A tryptophan sits at one edge of the binding site on this ANTAR domain-containing protein from Actinomycetota. Beside it runs a mostly helical surface where nonpolar side chains lie among charged ones, and the binder facing it is an antibody Fv.

The target sequence is: MSLTEELEATETESARVERWRAETLMRVGYDAASAAGLAARSDIDLHRAIELIEAGCPAETALRILL

The starting design is: VH: EVQLVQSGAEVKKPGSSVKVSCKASGGSVNDPTSSWVRQAPGQGLEWMGVILIPAGNTNYAQKFQGRVTITADESTSTAYMELSSLRSEDTAVYYCARRYRDEETGEYGDYWGQGTLVTVSS VL: NFMLTQPHSVSESPGKTVTISCTRSSGSIDIFTLQWYQQRPGSAPTTVIYDGSKRPSGVPDRFSGSIDSSSNSASLTISGLKTEDEADYYCQSFDVSVRQRVFGGGTKLTVL

A model of the two together, with the target as the first chain:
């Protein structure tokens, strides 16, 4: 078992959820830095973040609304 | 419980425009988006576009870009969809839809209007 | 742009289980934008599943949704079929490349 495989096996549930949130936000159009920032905030509702992008709101503006 | 009540059926000639209204009543809608979907006779559902209320940002399906305009009037809790340069292919039932979010449970759902039949014939 | 492909029709007997598929043609299927709608004849659609697997209040627990990333598809499963479940069913998801919601072609469920 590689060191990388061992590190992946010890990832916390919290870290896994945060990564999944960031990946979801990137898939709907947020850049990586913005997605990471939003994903780290557990109080941010992903549905709201997605709705803003869907309605044509630029990601930068969506960040200011959400944060 | 929120109800979305749409304007009545219309018969239009090719080349004209139609404006369908959608009034929300019976409660507060806590989600800012208002969407429009149509369904031609015997066909499936087709997304037309969305407006963000109160900001006014809109986003339209590419198929309708240039022919559709979605607006909203917050003072009357009414959204509007206007489709111009009508063709026989635009004959359909037009629905408005709004999301809601239960603040206690985080649950989402949609309210849908009853539908407005628009018939385009010469 | 992607398409969502559903079987045109499915049928099953009362009390049995039916599964309706929804396959995304390109790009990875996404749970947070995936919804299922039920439409009875002459009526507006209603939401039966949001976020790929969650039920709004009032939807019976015999309705369930799932995502299979290996087949790039979503499934709506209805167990304990009742004649009232006879309707058209649509999946919907968001296409980020053009910022549009996309509906599947719809599936007519017949309960025999």
């Amino acid at each position: 078992m590689s060191l990388t495989e061992e590190l992946e096996a010890t990832e916390t549930e919290s870290a896994r959820v945060e990564r999944w949130r960031a990946e979801t936000l990137m898939r709907v159009g947020y850049d990586a830095a913005s997605a990471a920032g939003l994903a780290a905030r557990s109080d941010i509702d992903l549905h709201r973040a997605i709705e803003l992008i869907e309605a044509g709101c630029p990601a930068e503006t969506a960040l200011r609304i959400l944060l | 419980e929120v109800q979305l009540v749409q304007s009545g059926a219309e018969v239009k000639k090719p080349g004209s425009s139609v404006k369908v209204s959608c009034k929300a009543s019976g409660g507060s809608v806590n989600d800012p988006t208002s969407s429009w979907v149509r369904q031609a006779p015997g066909q499936g559902l087709e997304w037309m576009g969305v407006i963000l209320i109160p900001a006014g940002n809109t986003n339209y399906a590419q198929k309708f870009q240039g022919r559709v305009t979605i607006t909203a009037d917050e003072s009357t809790s009414t959204a509007y969809m206007e489709l111009s340069s009508l063709r026989s292919e635009d004959t359909a039932v037009y629905y408005c839809a709004r999301r809601y979010r239960d603040e206690e449970t985080g649950e989402y759902g949609d309210y849908w209007g009853q539908g407005t039949l628009v018939t385009v014939s010469s | 742009n992607f398409m969502l492909t559903q079987p045109h029709s499915v049928s099953e007997s009362p009390g049995k289980t039916v599964t309706i598929s929804c396959t995304r043609s390109s790009g990875s299927i996404d749970i947070f934008t995936l919804q299922w709608y039920q439409q009875r004849p002459g009526s507006a659609p209603t939401t039966v599943i949001y976020d790929g697997s969650k039920r709004p209040s009032g939807v019976p627990d015999r309705f369930s949704g799932s995502i299979d990333s290996s087949s790039n598809s979503a499934s709506l499963t209805i167990s304990g079929l009742k004649t009232e479940d006879e309707a058209d069913y649509y999946c919907q998801s968001f296409d980020v490349s053009v910022r549009q919601r996309v509906f599947g072609g719809g599936t007519k469920l017949t309960v025999l």

All structures here are modeled, and every verdict on binding is a prediction drawn from those models, with nothing measured. HC and LC mark the binder's heavy and light chains, each numbered sequentially.

At the outset, the LC loops cover target W20, T24, R27, V28, L46 and I50, while the HC loops face target D45, R48, E51, L52 and A55. Both chains reach target H47 and E54. Each trial is compared with the current lead, initially the starting design.

What happens when HC D31Y puts a tyrosine in CDR-H1? The calculation has no real preference, and the current lead stays. The aspartate lies close to the like charge of target E51, whereas tyrosine rests against E51 and hydrogen-bonds to the backbone of target R48. However, HC P32 loses its contact with R48, so gains and losses may cancel.

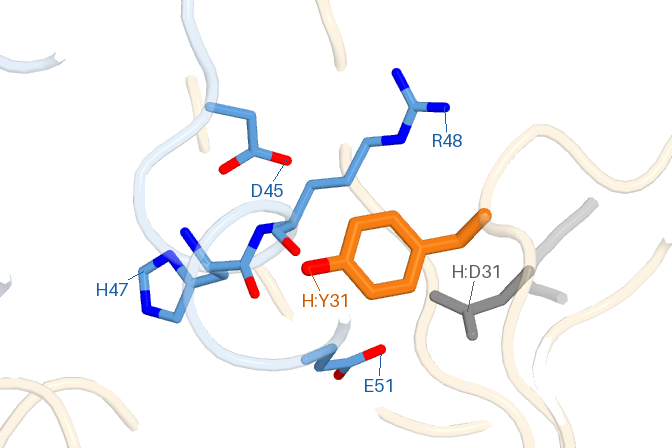
HC D31Y is shown with the old side chain in gray, the new one in orange, and target D45, H47, R48 and E51 in blue. Dashes in these pictures mark polar contacts in a single prediction; the discussion ignores those that don't recur across predictions.

How does a tyrosine fare in CDR-H2, as HC N59Y? It is strongly disfavored by the calculation. The asparagine hydrogen-bonds to the backbone of target E54 and lies against E54 and A55. The variant cannot be placed reliably on the target, so its contacts are unknown, but a large ring plausibly fits poorly where a short amide meets the end of a helix.

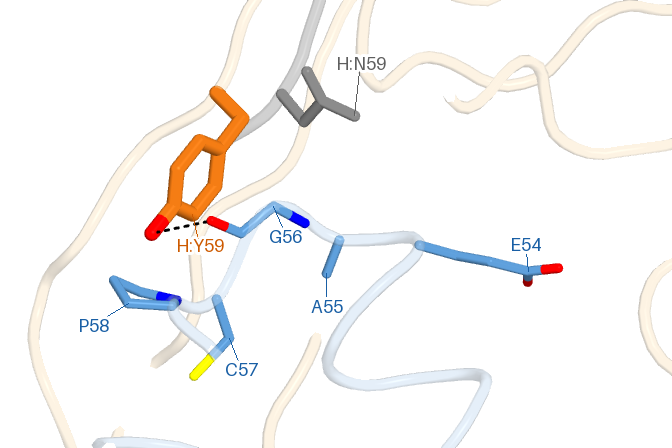
HC N59Y appears beside target E54, A55, G56, C57 and P58.

What about exchanging a ring for a branched chain in CDR-L1, with LC F32L? The calculation favors it, and this variant becomes the current lead. Phenylalanine touches target W20, T24 and L46; leucine keeps those partners and adds I50. Both side chains are hydrophobic, so the advantage probably comes from a shape that settles better between the target's helices.

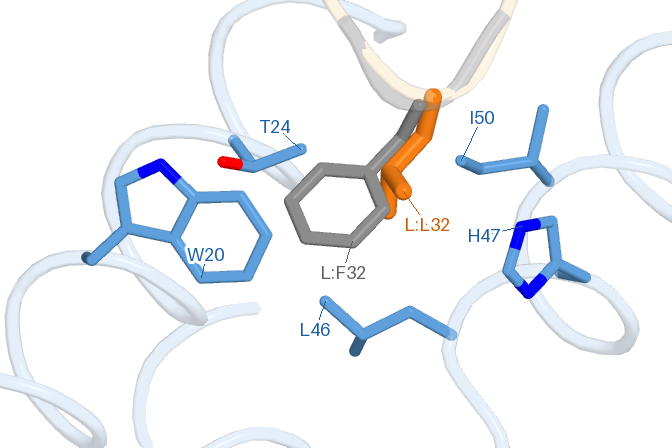
LC F32L faces target W20, T24, L46, H47 and I50.

Suppose HC L52R brings a charge into CDR-H2: what follows? The substitution is disfavored and is dropped. The binder's leucine meets the target's own L52. Arginine keeps that contact and reaches target A55, while HC R99 settles against target E51 and HC P32 leaves target R48. The new charge finds no salt bridge, and holding it against a nonpolar patch may cost more than the added contact returns.

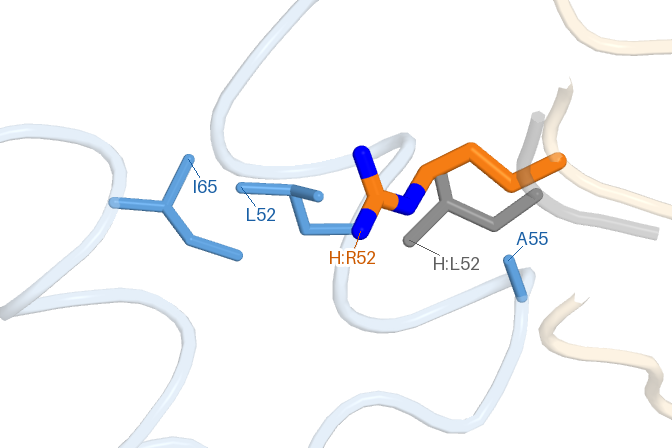
HC L52R is drawn with target L52, A55 and I65.

What comes of pairing HC P32L in CDR-H1 with HC D110I in CDR-H3? Together they are neither favored nor disfavored, and neither is kept. Leucine retains the proline's contact with target R48 and extends to target L52, while HC position 110 makes no lasting contact in either form. HC D31 also loses its close approach to target E51, which HC R99 now leans on. These apparently helpful shifts do not explain the level result.

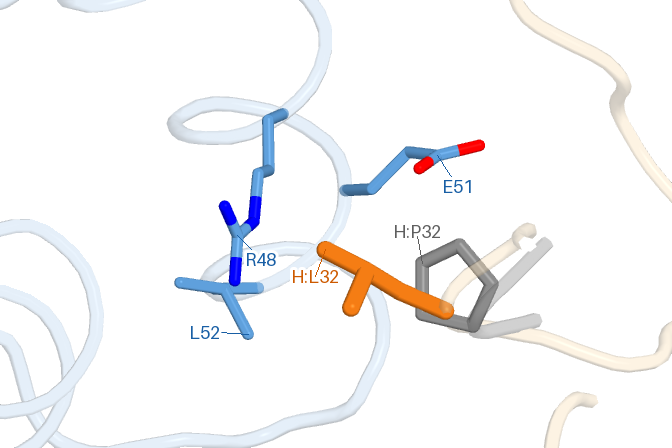
HC P32L is shown near target R48, E51 and L52.

How does the design respond when HC V50G removes a small CDR-H2 side chain? The calculation disfavors this heavily. In the current lead, the valine sits against target A55; with glycine, no dependable model of the complex emerges. Losing the valine may leave a cavity, and glycine's flexibility may also loosen the strand that supports the loop.

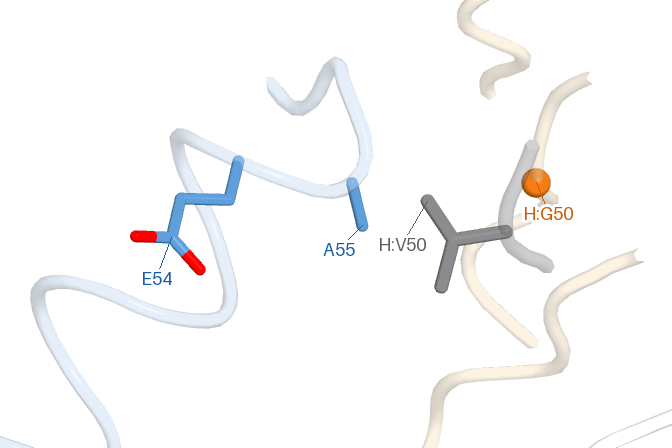
HC V50G lies opposite target E54 and A55.

And what does glycine do in CDR-L1, as LC L32G? It too is disfavored by a wide margin, so leucine stays. That leucine spans target W20, T24, L46 and I50, whereas the glycine variant has no trustworthy placement. Taken with the phenylalanine comparison, this suggests that the patch needs nonpolar bulk of a suitable shape, and that simply shrinking the side chain does not help.

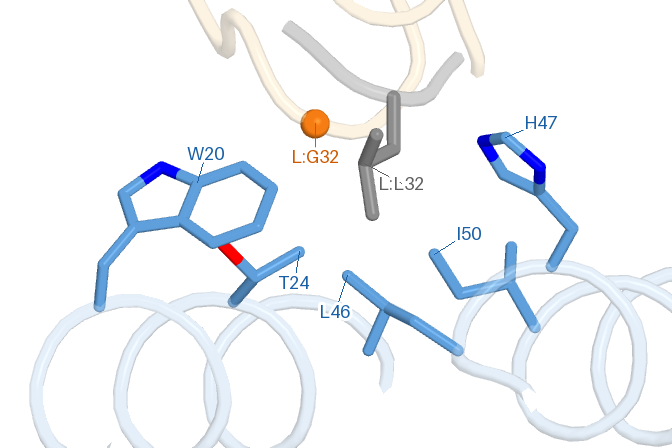
LC L32G is seen with target W20, T24, L46, H47 and I50.

Where does HC N59H, a histidine in CDR-H2, leave the design? It is disfavored by the calculation, and asparagine remains. Histidine still touches target A55 but gives up the hydrogen bond to the backbone of target E54. Histidine and tyrosine can both form hydrogen bonds, yet neither does as well here, which points to the asparagine's particular length and geometry.

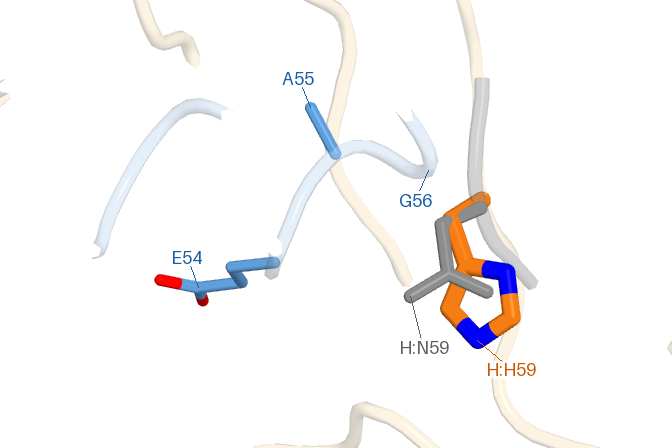
HC N59H sits beside target E54, A55 and G56.

What is the effect of a long, basic side chain in CDR-L1, through LC T33R? The calculation favors the current lead over it. Threonine contacts target I50, and arginine preserves that while adding packing and a salt bridge with target E54; HC L52 also reaches target C57. The contacts alone do not account for the decline. One possibility is that E54, already paired with LC R101, has little to offer another nearby cation.

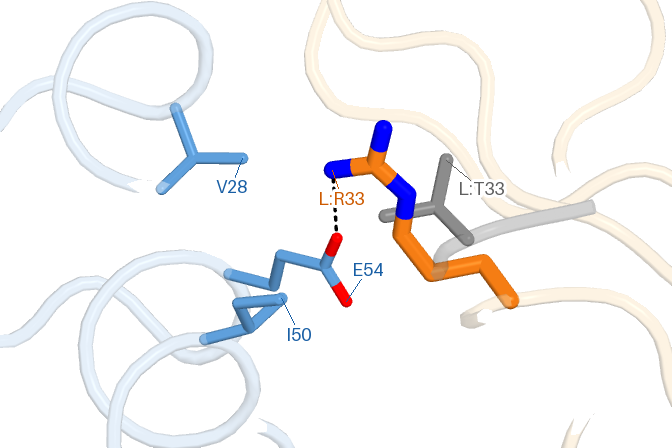
LC T33R is pictured with target V28, I50 and E54.

How do two conservative substitutions, HC R99K in CDR-H3 and LC L32I in CDR-L1, perform together? The pair is favored by the calculation, and both enter the current lead. Lysine lies against target E51 without the arginine's salt bridge. Isoleucine keeps target W20, L46 and I50 and trades T24 for H47.

Elsewhere, HC W47 meets target E54, HC L52 meets target C57 and LC R99 meets target I53, while LC D51 stops packing against target H47. The fit seems to adjust broadly, and neither substitution can be credited alone.

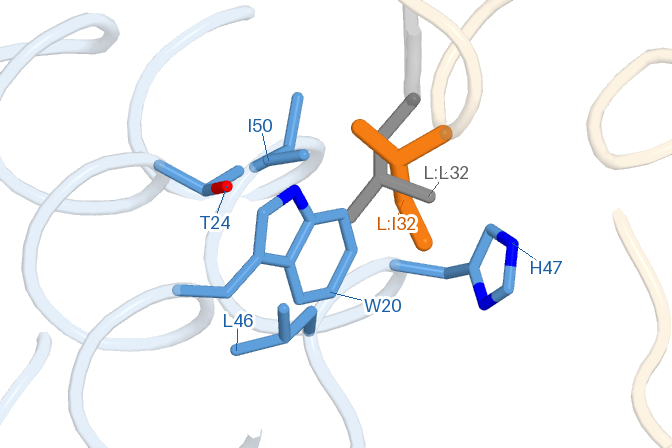
LC L32I is shown among target W20, T24, L46, H47 and I50.

What does the same arginine-to-lysine exchange do in CDR-L3, as LC R101K? Here it is disfavored, and arginine is retained. Lysine maintains the salt bridge with target E54 but no longer packs against it. HC W47 and HC V50 also lose E54, and LC T33 loses target I50, although LC I32 gains target T24. Arginine's broad, flat end may organize this region in a way that charge alone cannot.

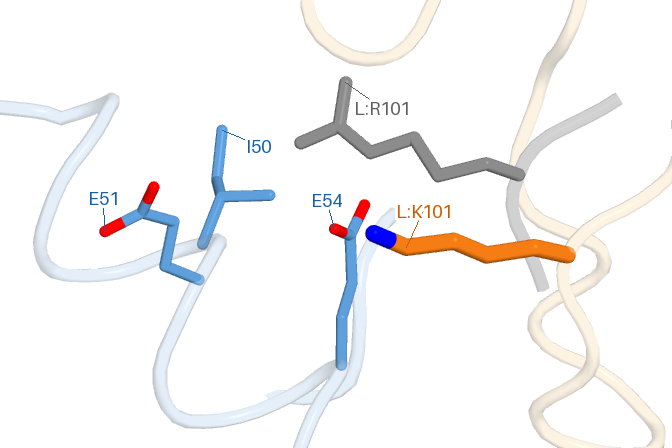
LC R101K appears with target I50, E51 and E54.

What if LC T33V in CDR-L1 accompanies LC F94H in CDR-L3? The calculation disfavors the combination, and both are set aside. Valine touches target I50 just as threonine does. Histidine gains a hydrogen bond to target E54 but gives up the phenylalanine's contacts with target V28 and I50, and HC W47 and HC V50 part from E54. Lost nonpolar coverage is a plausible cause, though the trial does not separate the two substitutions.

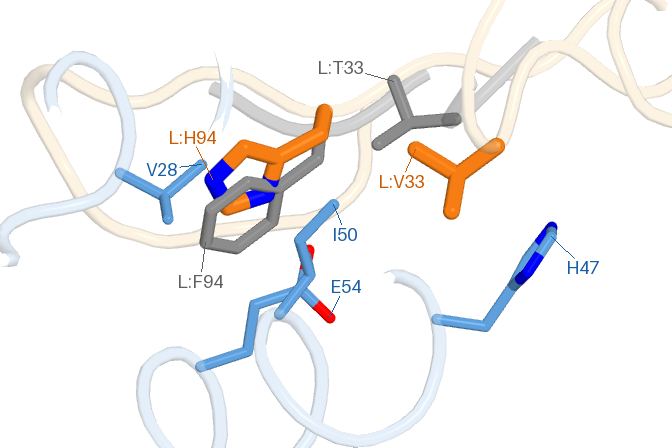
LC F94H and LC T33V are drawn with target V28, H47, I50 and E54.

How does LC D30F, replacing an acid with an aromatic ring in CDR-L1, turn out? It is strongly favored by the calculation and joins the current lead. Aspartate forms a salt bridge with target R27, whereas phenylalanine lies across target T24, R27 and V28. R27 now takes hydrogen bonds from LC S28, including from its backbone.

There are apparent costs: LC R24 comes near the like charge of R27, and HC T33, W47 and L52 slip from target E51, E54 and C57, respectively. Covering the helix face while still giving R27 polar partners probably outweighs these losses.

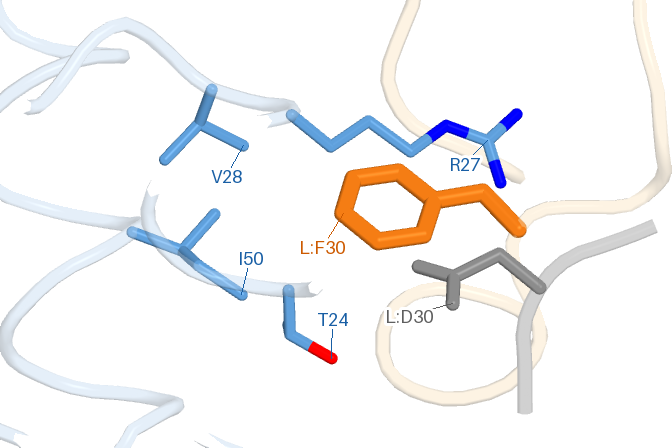
LC D30F is shown against target T24, R27, V28 and I50.

Does it matter which base CDR-H3 presents, as in HC R101K? The calculation finds little to choose between them, so arginine stays. Lysine keeps the salt bridge to target D45 without the accompanying packing. HC Y108 moves its hydrogen bond from target E51 to D45, and LC D51 gains packing on target H47, while HC V50 loses target E54 and LC T33 loses target I50. A positive charge may be the main requirement here.

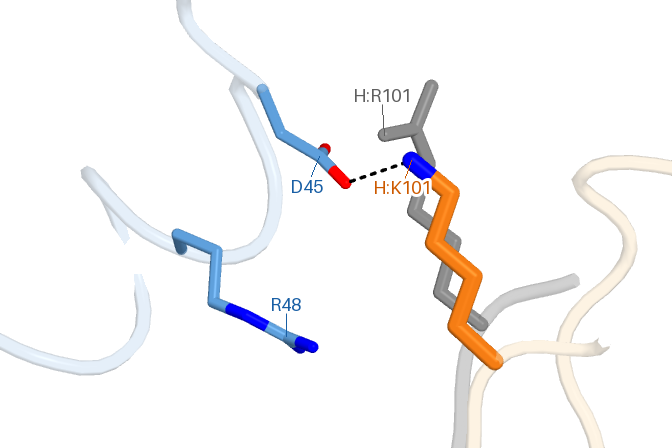
HC R101K is seen beside target D45 and R48.

What does lengthening an acid in CDR-L2, with LC D51E, bring about? The result is essentially a tie, leaving the current lead in place. Both acids hydrogen-bond to target H47, and glutamate also rests against it. The position seems to tolerate either length with that bond preserved.

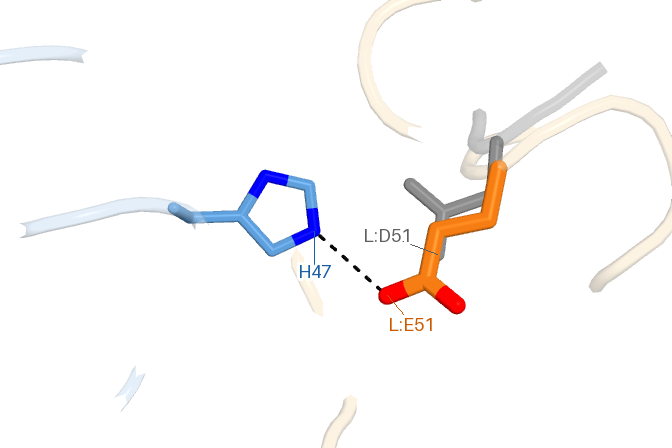
LC D51E is pictured with target H47.

How is an amide received in CDR-H1, as HC T33N? The calculation is indifferent, and threonine is kept. Threonine only grazes target E51, whereas asparagine lies against it and hydrogen-bonds to its backbone. Polar groups must shed water to pair up, which may be why the new bond brings no clear predicted gain.

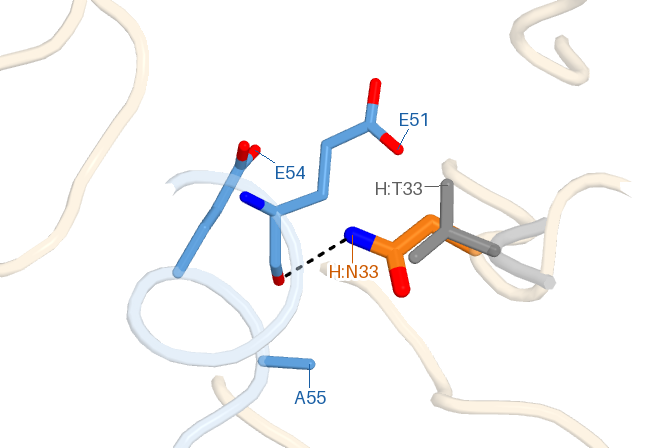
HC T33N lies near target E51, E54 and A55.

What happens when HC K99D and HC R101K are combined in CDR-H3? The calculation strongly disfavors the pair, and neither is carried forward. HC K101 retains the salt bridge to target D45, but HC D99 puts a negative charge beside target E51, where lysine had packed.

Contacts shift widely. HC N30 and D31 engage target R48 and HC L52 reaches target C57, while HC V50 leaves target E54 and hydrogen bonds go missing from HC Y108 to target E51 and from LC S28 to target R27. Since HC R101K alone changes little, the aspartate is the likely cause, probably through repulsion.

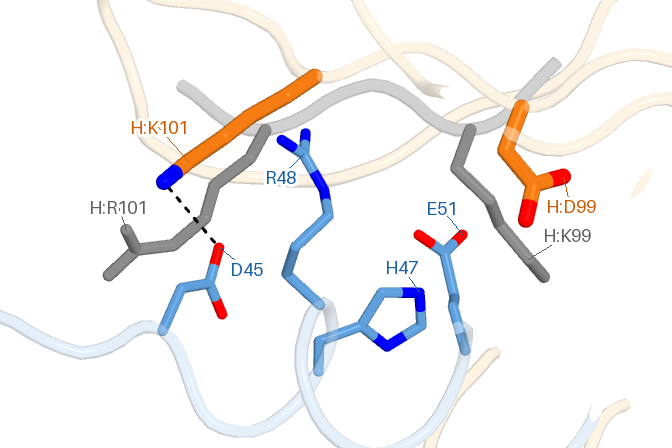
HC R101K and HC K99D are shown with target D45, H47, R48 and E51.

The best design overall is the lead established by LC D30F. It differs from the start by HC R99K, LC D30F and LC F32I, is strongly favored over it by the calculation, and has a confidently modeled interface.

Its sequence is: VH: EVQLVQSGAEVKKPGSSVKVSCKASGGSVNDPTSSWVRQAPGQGLEWMGVILIPAGNTNYAQKFQGRVTITADESTSTAYMELSSLRSEDTAVYYCARKYRDEETGEYGDYWGQGTLVTVSS VL: NFMLTQPHSVSESPGKTVTISCTRSSGSIFIITLQWYQQRPGSAPTTVIYDGSKRPSGVPDRFSGSIDSSSNSASLTISGLKTEDEADYYCQSFDVSVRQRVFGGGTKLTVL

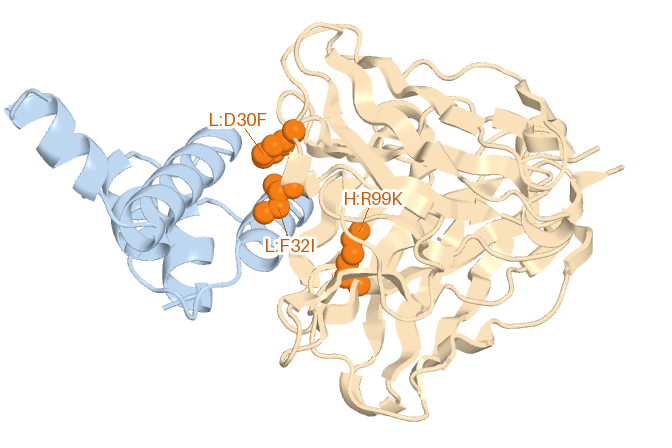
The whole final complex has the target in pale blue and the binder in pale orange, with side chains that differ from the start as orange spheres.

What, then, does this target want from a binder? The predictions favor nonpolar coverage from CDR-L1: phenylalanine at LC 30 across target T24, R27 and V28, and a branched aliphatic residue at LC 32 against target W20, L46 and I50. Around target E54 and A55, they favor keeping HC V50 and LC F94 for packing, HC N59 for its backbone hydrogen bond, and LC R101 for both charge and shape. Near the target's acidic D45 and E51, they favor a basic CDR-H3, with lysine at HC 99 in the best design and either arginine or lysine at HC 101. Either acid at LC 51 serves target H47, and the CDR-H1 substitutions tried make little difference.

The predictions argue against glycine at LC 32 or HC 50, rings at HC 59, arginine at HC 52 or LC 33, and an acid at HC 99. An added hydrogen bond or salt bridge is not enough to improve predicted binding here; the clearest computed gains come from fitting hydrophobic side chains to the target's helices.